Reading an antibody interface on a hemerythrin family protein

A lone tryptophan stood out among the residues of this site, on a helical face where greasy side chains mingled with glutamines and glutamates. The target was a bacterial hemerythrin family protein, and the binder was an antibody Fv made of VH and VL chains. Every structure and effect described here was predicted, and none was measured.

Target sequence: MLNQPLIWDAKFEIGVEEIDQQHRFFLSLINRLSIELERNDNQKYLLALFSELNAYARFHFISEENIMLRAAYPNLEEHRRQHLELVEQLHAKEWKLRSRSSAEEGGHIVAFLVQWFLVHTSQEDKQFADFLLS

Starting design: VH: QVQLQESGPGLVKPSETLSLTCTVSGYSTTIWDLLNWIRQPFGKGLEWMGYISYSGYKAFNPSLKNRVTISRDTSKNQFSLKLSSVTAADTAVYYCARTDIPDFEDYWGQGTTVTVSS VL: DIQMTQSPSSLSASVGDRVTITCRASQDIYTIFNWYQQKPGKAPKLLIYYASLLQSGVPSRFSGSGSGTDYTFTISSLQPEDIATYFCQQGNYENSTFGGGTKLEIK

Computed backbone of the complex, before any changes:
């Protein structure tokens, strides 16, 4: 592996069970993608995994947004903008994945996904969890 | 092209508040940017002070947490540092820096020297 | 919180030498780990992110490795322009810590 997989840690939990379960699965998809990028021996399967991750991200965003909508979260529209930005980045990364010429380009995609996951869970989704407690 | 520039007083008296502003030009629209303050005492290492995110989330170095305030003025493309109750130990070069997570691009200002002296 | 122990604090080497610098974190940092180069009077410059990925425009003689708590930075063949102080950094999303730095000089 380029790097060790990111293991689920209790500190990633935001305290909303449905979201935490979805984050666990999303992390598992990131780790699977990392493994296949390191193997670098089946481009068709790699693109299929990325498509699965992309579809799950969109599902997860809709699920989060529905929970926020039900709770009347005042920052829902800003959160939707953040989700749209990730979708744009996933399109750009998919294009790079199809045309990549080096393992470093594949590693960049994994690094982005890990950093995005950590920022999203520890900052943006945590703010929503805190709103629910207030 | 993104550029960062620190501004503020170069001399601050002990017990007062150090205040700096970073102006960002050529700003990217990505929301994953982290806007950091880092300092470096002369001849010493780098010390991360804290950041503010696009959404206004803030994180601080635990050793400075009670003295540091970071804020952002999006209408002016600026973010600011306030460090209260300064002493001679706060004399350093202060850098503002932007981390662009989607592309891992790294943007630093040139640094500004702040001296804490009577 | 997380302490970064960088070694050595200074290093002298000849042009063409292989140079190795290490950092140890006091706890697992999930490969959220960077290496910076700082030349005198200049701001630091990111060379390596996510422990092992080269930043755009960085020569291939620079490399990084490691995971968990132990991280290594290598210059495979030292060049005169590589004279600088090098810093490791953990984190950039919750808390961040820099190592103490390694001043690299040419013999």
């Amino acid at each position: 592996m380029l790097n060790q997989p990111l293991i689920w840690d209790a500190k990633f939990e935001i305290g909303v069970e449905e979201i935490d379960q979805q984050h666990r699965f999303f992390l598992s998809l990131i780790n699977r993608l990392s493994i296949e990028l390191e193997r670098n021996d089946n481009q068709k399967y790699l693109l299929a995994l990325f498509s699965e991750l992309n579809a799950y991200a969109r599902f997860h965003f809709i699920s989060e947004e529905n929970i926020m909508l039900r709770a009347a979260y005042p920052n829902l529209e800003e959160h939707r903008r953040q989700h749209l930005e990730l979708v744009e980045q996933l399109h750009a990364k998919e294009w790079k994945l199809r045309s990549r010429s080096s393992a470093e380009e594949g590693g960049h995609i994994v690094a982005f996904l890990v950093q995005w996951f950590l920022v999203h869970t520890s900052q943006e989704d945590k703010q929503f969890a805190d709103f629910l407690l207030s | 092209q993104v550029q960062l520039q620190e501004s503020g007083p170069g001399l601050v008296k002990p017990s007062e508040t150090l205040s700096l502003t970073c102006t960002v030009s050529g700003y990217s629209t990505t929301i994953w940017d982290l806007l950091n303050w880092i300092r470096q005492p002369f001849g010493k290492g780098l010390e991360w002070m804290g950041y503010i995110s696009y959404s206004g989330y803030k994180a601080f170095n635990p050793s400075l947490k009670n003295r540091v305030t970071i804020s952002r003025d999006t209408s002016k493309n600026q973010f600011s540092l306030k460090l209260s109750s300064v002493t001679a130990a706060d004399t350093a070069v202060y850098y503002c820096a932007r981390t662009d997570i989607p592309d891992f691009e790294d943007y630093w200002g040139q640094g500004t020297t702040v001296t804490v002296s009577s | 919180d997380i302490q970064m122990t960088q070694s050595p604090s200074s290093l002298s080497a000849s042009v063409g030498d292989r140079v190795t610098i290490t950092c140890r974190a006091s706890q697992d940092i999930y490969t959220i780990f960077n290496w910076y180069q700082q030349k005198p009077g200049k701001a630091p410059k990111l060379l390596i992110y996510y422990a092992s990925l080269l930043q755009s425009g960085v020569p291939s003689r620079f490399s990084g490795s490691g995971s968990g708590t132990d991280y290594t930075f290598t210059i495979s063949s030292l060049q005169p322009e590589d004279i600088a102080t090098y810093f490791c950094q953990q984190g950039n999303y919750e808390n961040s810590t820099f190592g103490g730095g390694t001043k690299l000089e040419i013999k």

Numbering runs sequentially along each chain and follows no antibody scheme. Binder residues are labelled VH or VL, and all others belong to the target. At the start, VH Trp32 rested against the site's tryptophan, Trp116. CDR-H2 faced Gln123 and Glu124, CDR-H3 lay between Gln89 and Gln115, and VL reached toward the target's N-terminal loop. Each variant was built on the running best and compared with it.

The first variant had phenylalanine in place of VH Trp32 and arginine in place of VH Ser53. Its predicted binding surpassed that of the starting design. The tryptophan had packed against Trp116 and Val119, whereas the smaller ring lay against Glu85 and Trp116. The serine had only grazed Gln123 and Glu124, but arginine, long and positively charged, hydrogen-bonded to the first and formed a salt bridge with the second. That pairing was a plausible source of the gain, though neither mutation was tested alone. Both were carried forward.

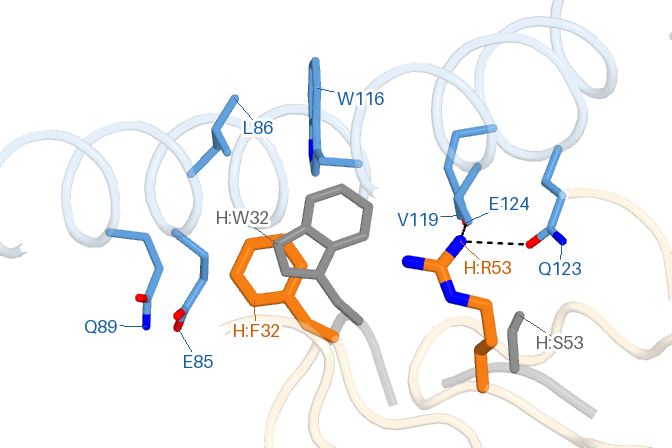
Phenylalanine in place of VH Trp32 and arginine in place of VH Ser53 near Glu85, Trp116, Gln123 and Glu124, with old side chains gray, new ones orange and target residues blue. The close-ups each come from a single predicted structure, whose polar contacts are dashed; the discussion ignores those that don't recur across predictions.

With arginine in place of VH Phe32, interaction with the target was predicted to be about the same. The arginine still packed on Trp116 but lost the contact with Glu85, forming no salt bridge there. Its long stem could perhaps stand in for a ring. Phenylalanine stayed.

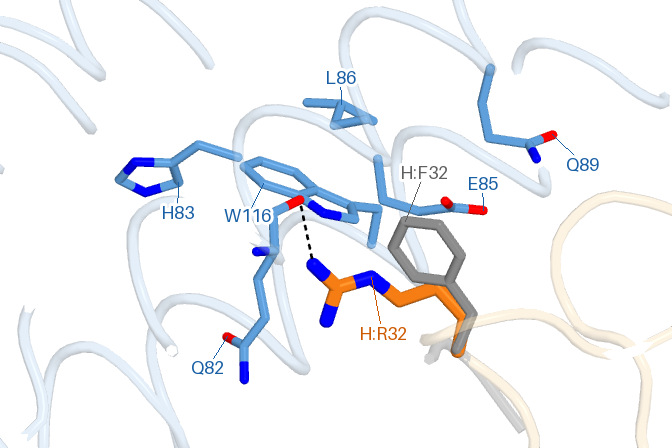
Arginine in place of VH Phe32, near Glu85, Leu86, Gln89 and Trp116.

Alanine in place of VH Pro102 looked like an upgrade when modelled. Like proline, it packed on Gln89 and Phe112 and made backbone hydrogen bonds to Lys93 and His108. The differences lay nearby: VH Phe32 reached Phe112, VH Ile101 reached Val119, and VH Asp103 gained a salt bridge with Lys96. Removing proline's backbone constraint may have let CDR-H3 settle more comfortably. The alanine joined the running best.

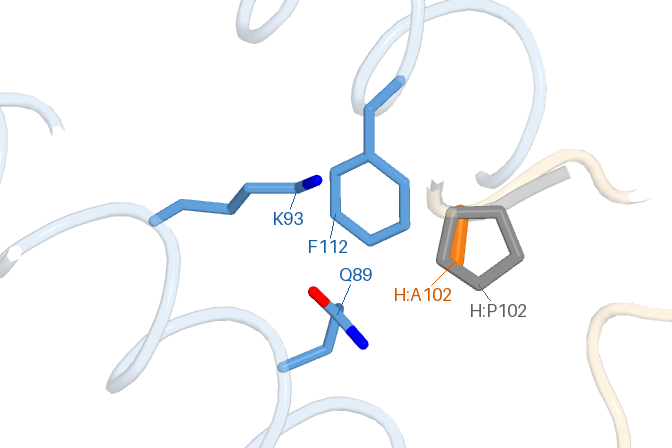
Alanine in place of VH Pro102, near Gln89, Lys93 and Phe112.

Bearing lysine in place of VL Tyr30, the binder was predicted to bind less strongly. The tyrosine had packed against Leu6, Lys11, Phe12 and Leu118 while hydrogen-bonding to Asp9 and Lys11. Lysine offered only a salt bridge with Asp9, and VL Ile32 also lost touch with Leu118. A charge pair apparently could not repay the loss of a broad ring on this largely hydrophobic patch, so the tyrosine was kept.

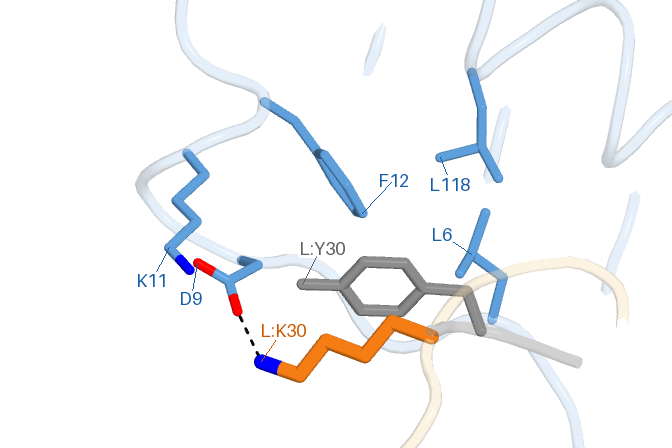
Lysine in place of VL Tyr30, near Leu6, Asp9, Lys11, Phe12 and Leu118.

Phenylalanine in place of VH Leu34, together with glycine in place of VH Tyr54, enhanced predicted affinity. The leucine had made no lasting contact, but phenylalanine reached Val119. Glycine gave up the tyrosine's packing on Arg81. VH Ile101 meanwhile traded Val119 for Trp116, and VH Ala102 lost Phe112. Covering the valine with a ring may have helped, but the two mutations could not be judged separately. Both entered the running best.

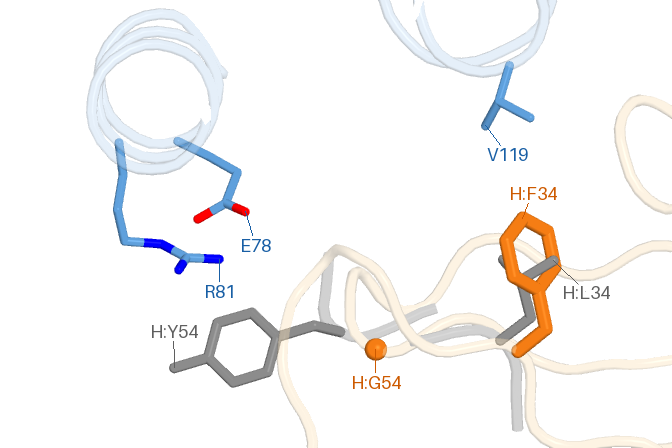
Phenylalanine in place of VH Leu34 and glycine in place of VH Tyr54, with Glu78, Arg81 and Val119.

Another variant combined aspartate in place of VH Phe32 with lysine in place of VL Asn92. Its computed binding trailed that of the running best. By now the phenylalanine packed on Glu85, Leu86, Gln89 and Phe112, and aspartate lost all of this while putting a negative charge beside Glu85. The asparagine had only brushed Val119 and Gln123, and lysine found no steady partner. Since arginine had been tolerated at VH position 32, the likely trouble was a short, acidic side chain there, although the lysine may have contributed. Neither was kept.

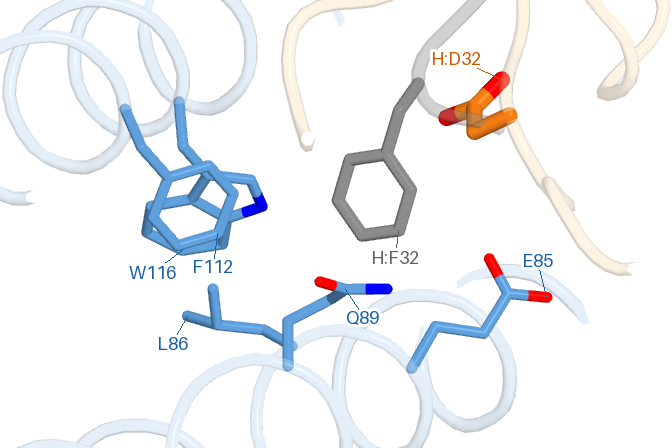
Aspartate in place of VH Phe32, near Glu85, Leu86, Gln89, Phe112 and Trp116.

With asparagine in place of both VH Ser55 and VH Phe104, the modelled interaction was essentially unaffected. VH Asn55 kept the serine's hydrogen bond to Glu124 and added one to Gln82. VH Asn104 scarcely reached His108, where the ring had covered His108, Ala111, Phe112 and Gln115, and the salt bridge from VH Asp103 to Lys93 disappeared. Either a gain offset a loss, or the ring mattered less than its contacts suggested. The running best stood.

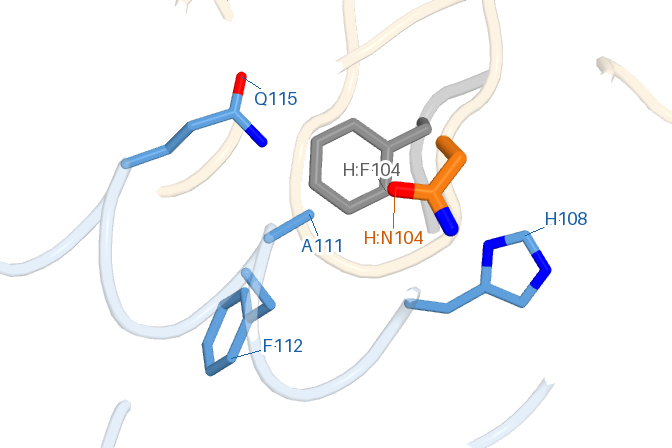
Asparagine in place of VH Phe104, near His108, Ala111, Phe112 and Gln115.

Asparagine in place of VL Gly91, with threonine in place of VL Asn92, looked like a wash in the prediction. Neither new side chain held on to the target, and the old residues had done little more. VL Tyr93 gained packing and a hydrogen bond with Gln115, while VH Arg53 lost Val119 and VL lost contacts with Met1 and Asn3. These shifts may have cancelled, and the pair was left behind.

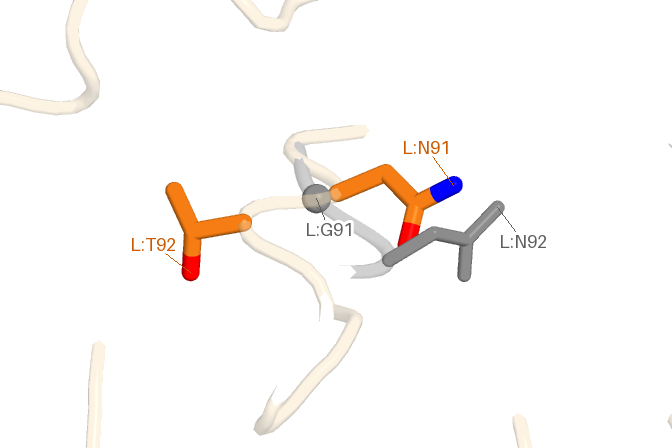
Asparagine in place of VL Gly91 and threonine in place of VL Asn92, with the old binder laid onto the new pose and no target residue close enough to draw.

Carrying asparagine in place of both VL Thr31 and VL Gly91, the binder was expected to bind with much the same strength. The threonine had packed on Asn3, which its replacement hardly touched, and VL position 91 again made no steady contact. VL Tyr93 once more engaged Gln115, while VL Tyr30 lost its hydrogen bond to Asp9 and VH Ser55 its bond to Glu124. Such polar contacts seemed exchangeable. Neither mutation was adopted.

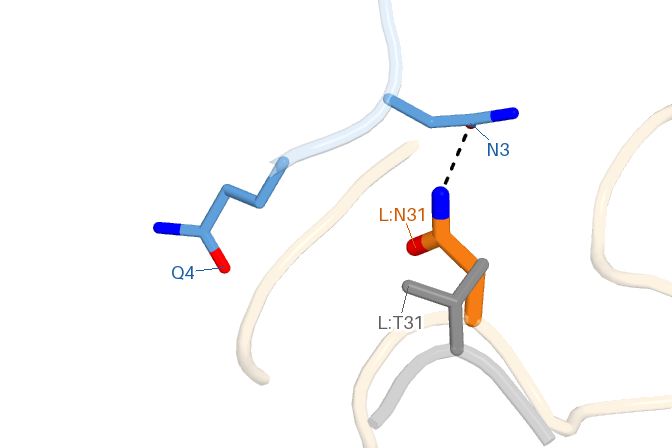
Asparagine in place of VL Thr31, near Asn3 and Gln4.

Proline in place of VH Ile31 was neutral for predicted affinity. It preserved the packing on Gln82 and Glu85 and added Arg81, while VH Arg53 lost Val119 and VL again lost Met1 and Asn3. Either compact nonpolar side chain seemed able to lean on these long polar residues. Isoleucine remained.

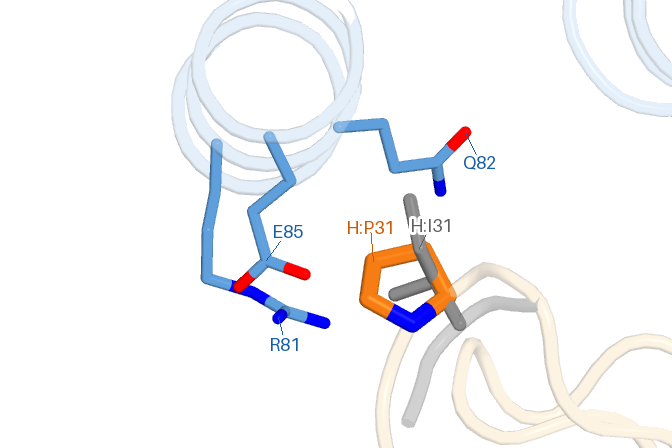
Proline in place of VH Ile31, near Arg81, Gln82 and Glu85.

One variant put arginine in place of both VL Tyr30 and VL Glu94. Its predicted binding fell short of the running best. Like lysine before it, VL Arg30 formed a salt bridge with Asp9 but surrendered the tyrosine's packing and hydrogen bonds. The glutamate had only skimmed Ser122 and Gln123, and VL Arg94 made no stable contact. The echo of the lysine result pointed to the missing ring, without excluding an effect from the second mutation. Both were dropped.

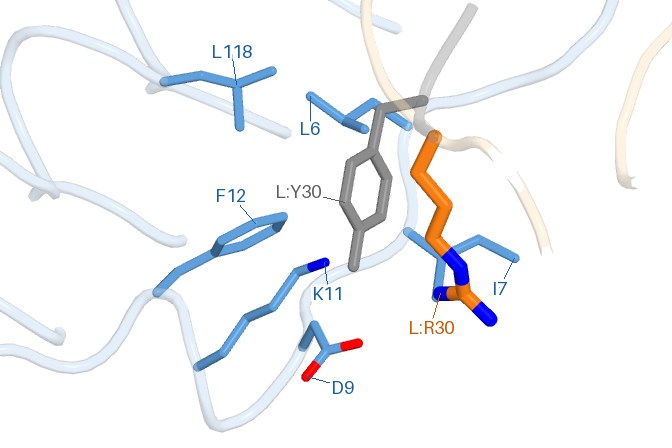
Arginine in place of VL Tyr30, near Leu6, Asp9, Lys11, Phe12 and Leu118.

With serine in place of VH Tyr57, the computed interaction was neither favoured nor disfavoured. Packing on Gln123 and Gln127 gave way to a hydrogen bond with Glu124. Against such polar neighbours, a small hydroxyl side chain apparently served as well as a ring. The tyrosine stayed.

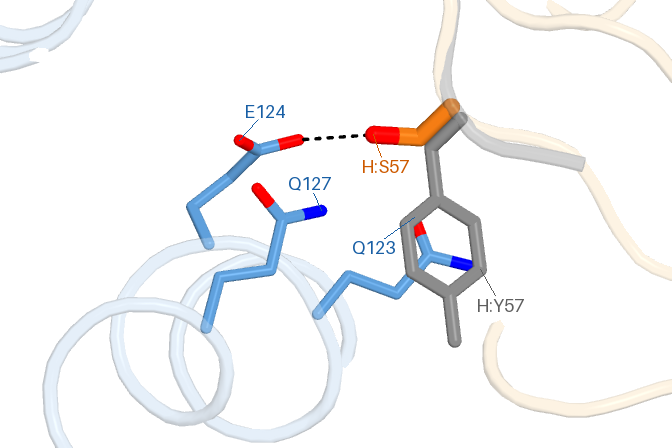
Serine in place of VH Tyr57, near Gln123, Glu124 and Gln127.

Threonine in place of VH Lys58 came out even in the modelling and was not retained. Neither residue made steady contact with the target, which probably explained the indifference. VH Arg53 lost Val119, VH Ser55 lost Glu124 and VL Thr31 lost Asn3, suggesting that these contacts could lapse at little cost.

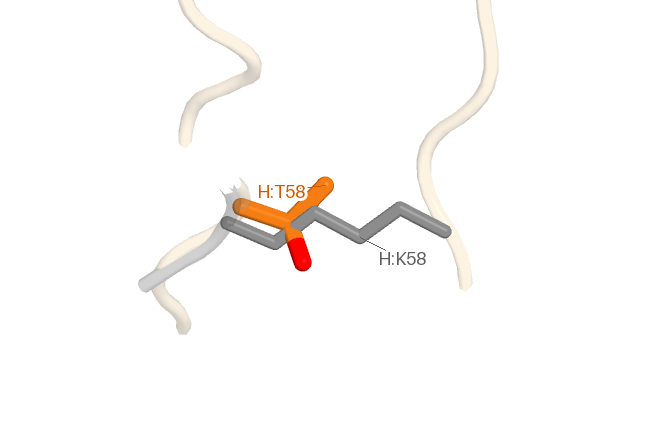
Threonine in place of VH Lys58, with no target residue close enough to draw.

Bearing threonine in place of VH Tyr57, the binder had roughly unchanged predicted strength. Threonine retained the packing on Gln123, lost Gln127 and, like serine, hydrogen-bonded to Glu124. This supported the idea that the position accepted hydroxyl side chains of quite different sizes. The running best did not change.

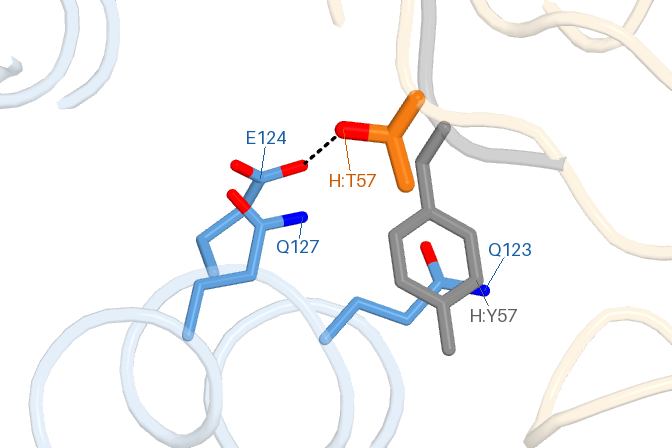
Threonine in place of VH Tyr57, near Gln123, Glu124 and Gln127.

Tryptophan in place of VH Ile101 made no clear difference to predicted affinity. Isoleucine had packed on Gln115 and Trp116, and the larger side chain added Leu86, Phe112 and Val119. However, VH Phe34 lost Val119 and VH Phe104 lost Gln115. The tryptophan may have partly taken over surface that its neighbours already covered, and it was not carried forward.

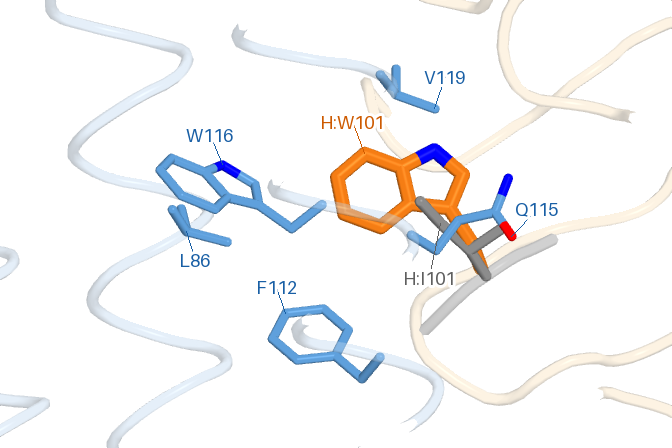
Tryptophan in place of VH Ile101, near Leu86, Phe112, Gln115, Trp116 and Val119.

Asparagine in place of VL Gly91 was also tried alone, and its predicted binding resembled that of the running best. Neither residue made a lasting contact. VL Tyr93 gained Gln115, as in both earlier variants with this mutation, so the asparagine probably caused that shift. But VL Tyr93 also lost Leu118, VH Arg53 lost Val119 and VH Ser55 lost Glu124. Glycine was kept.

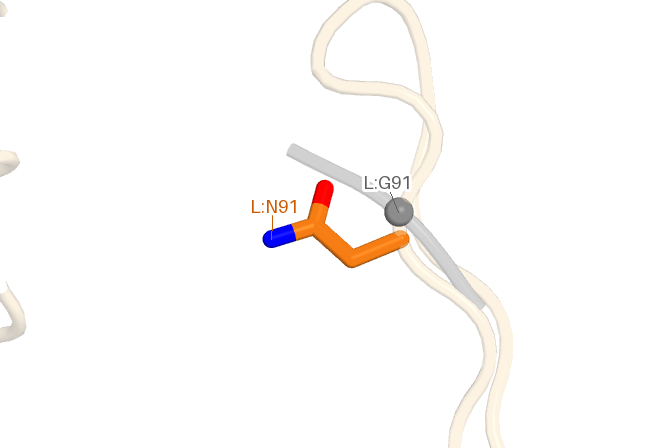
Asparagine in place of VL Gly91, with no target residue close enough to draw.

The overall best design therefore carried VH Phe32, Phe34, Arg53, Gly54 and Ala102, with VL unchanged. It was predicted to bind far better than the starting design, and its interface was modelled with confidence.

Final design: VH: QVQLQESGPGLVKPSETLSLTCTVSGYSTTIFDFLNWIRQPFGKGLEWMGYIRGSGYKAFNPSLKNRVTISRDTSKNQFSLKLSSVTAADTAVYYCARTDIADFEDYWGQGTTVTVSS VL: DIQMTQSPSSLSASVGDRVTITCRASQDIYTIFNWYQQKPGKAPKLLIYYASLLQSGVPSRFSGSGSGTDYTFTISSLQPEDIATYFCQQGNYENSTFGGGTKLEIK

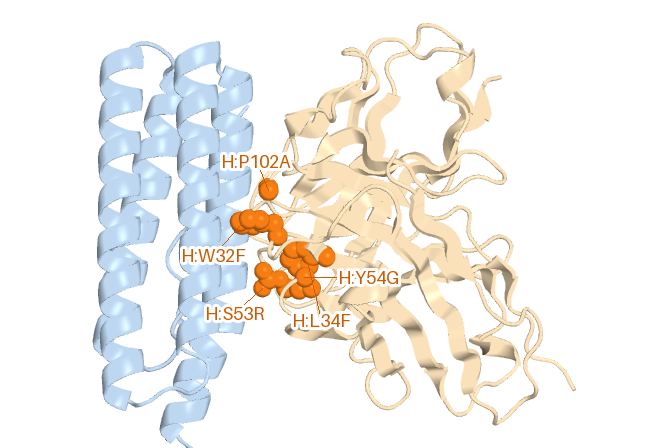
The whole final complex, with the target pale blue, the binder pale orange and side chains that differ from the start as orange spheres.

For this target, the predictions favoured nonpolar cover across the helical face, with polar partners around it. That meant phenylalanine at VH position 32 against Leu86 and Phe112, a hydrophobic residue at VH 101 against Trp116, and alanine over proline at VH 102. They also favoured phenylalanine at VH 34 against Val119, glycine at VH 54, and arginine at VH 53 facing Gln123 and Glu124, though each arrived as half of a pair. On VL, the clearest preference was for tyrosine at position 30, spanning Leu6, Phe12 and Leu118.

The predictions argued against trading that tyrosine for a positive charge aimed at Asp9 and, less directly, against an acidic side chain beside Glu85. Extra bulk at VH 101 brought no predicted gain, nor did the mutations tried at VH 31, 57 and 58 or at VL 91.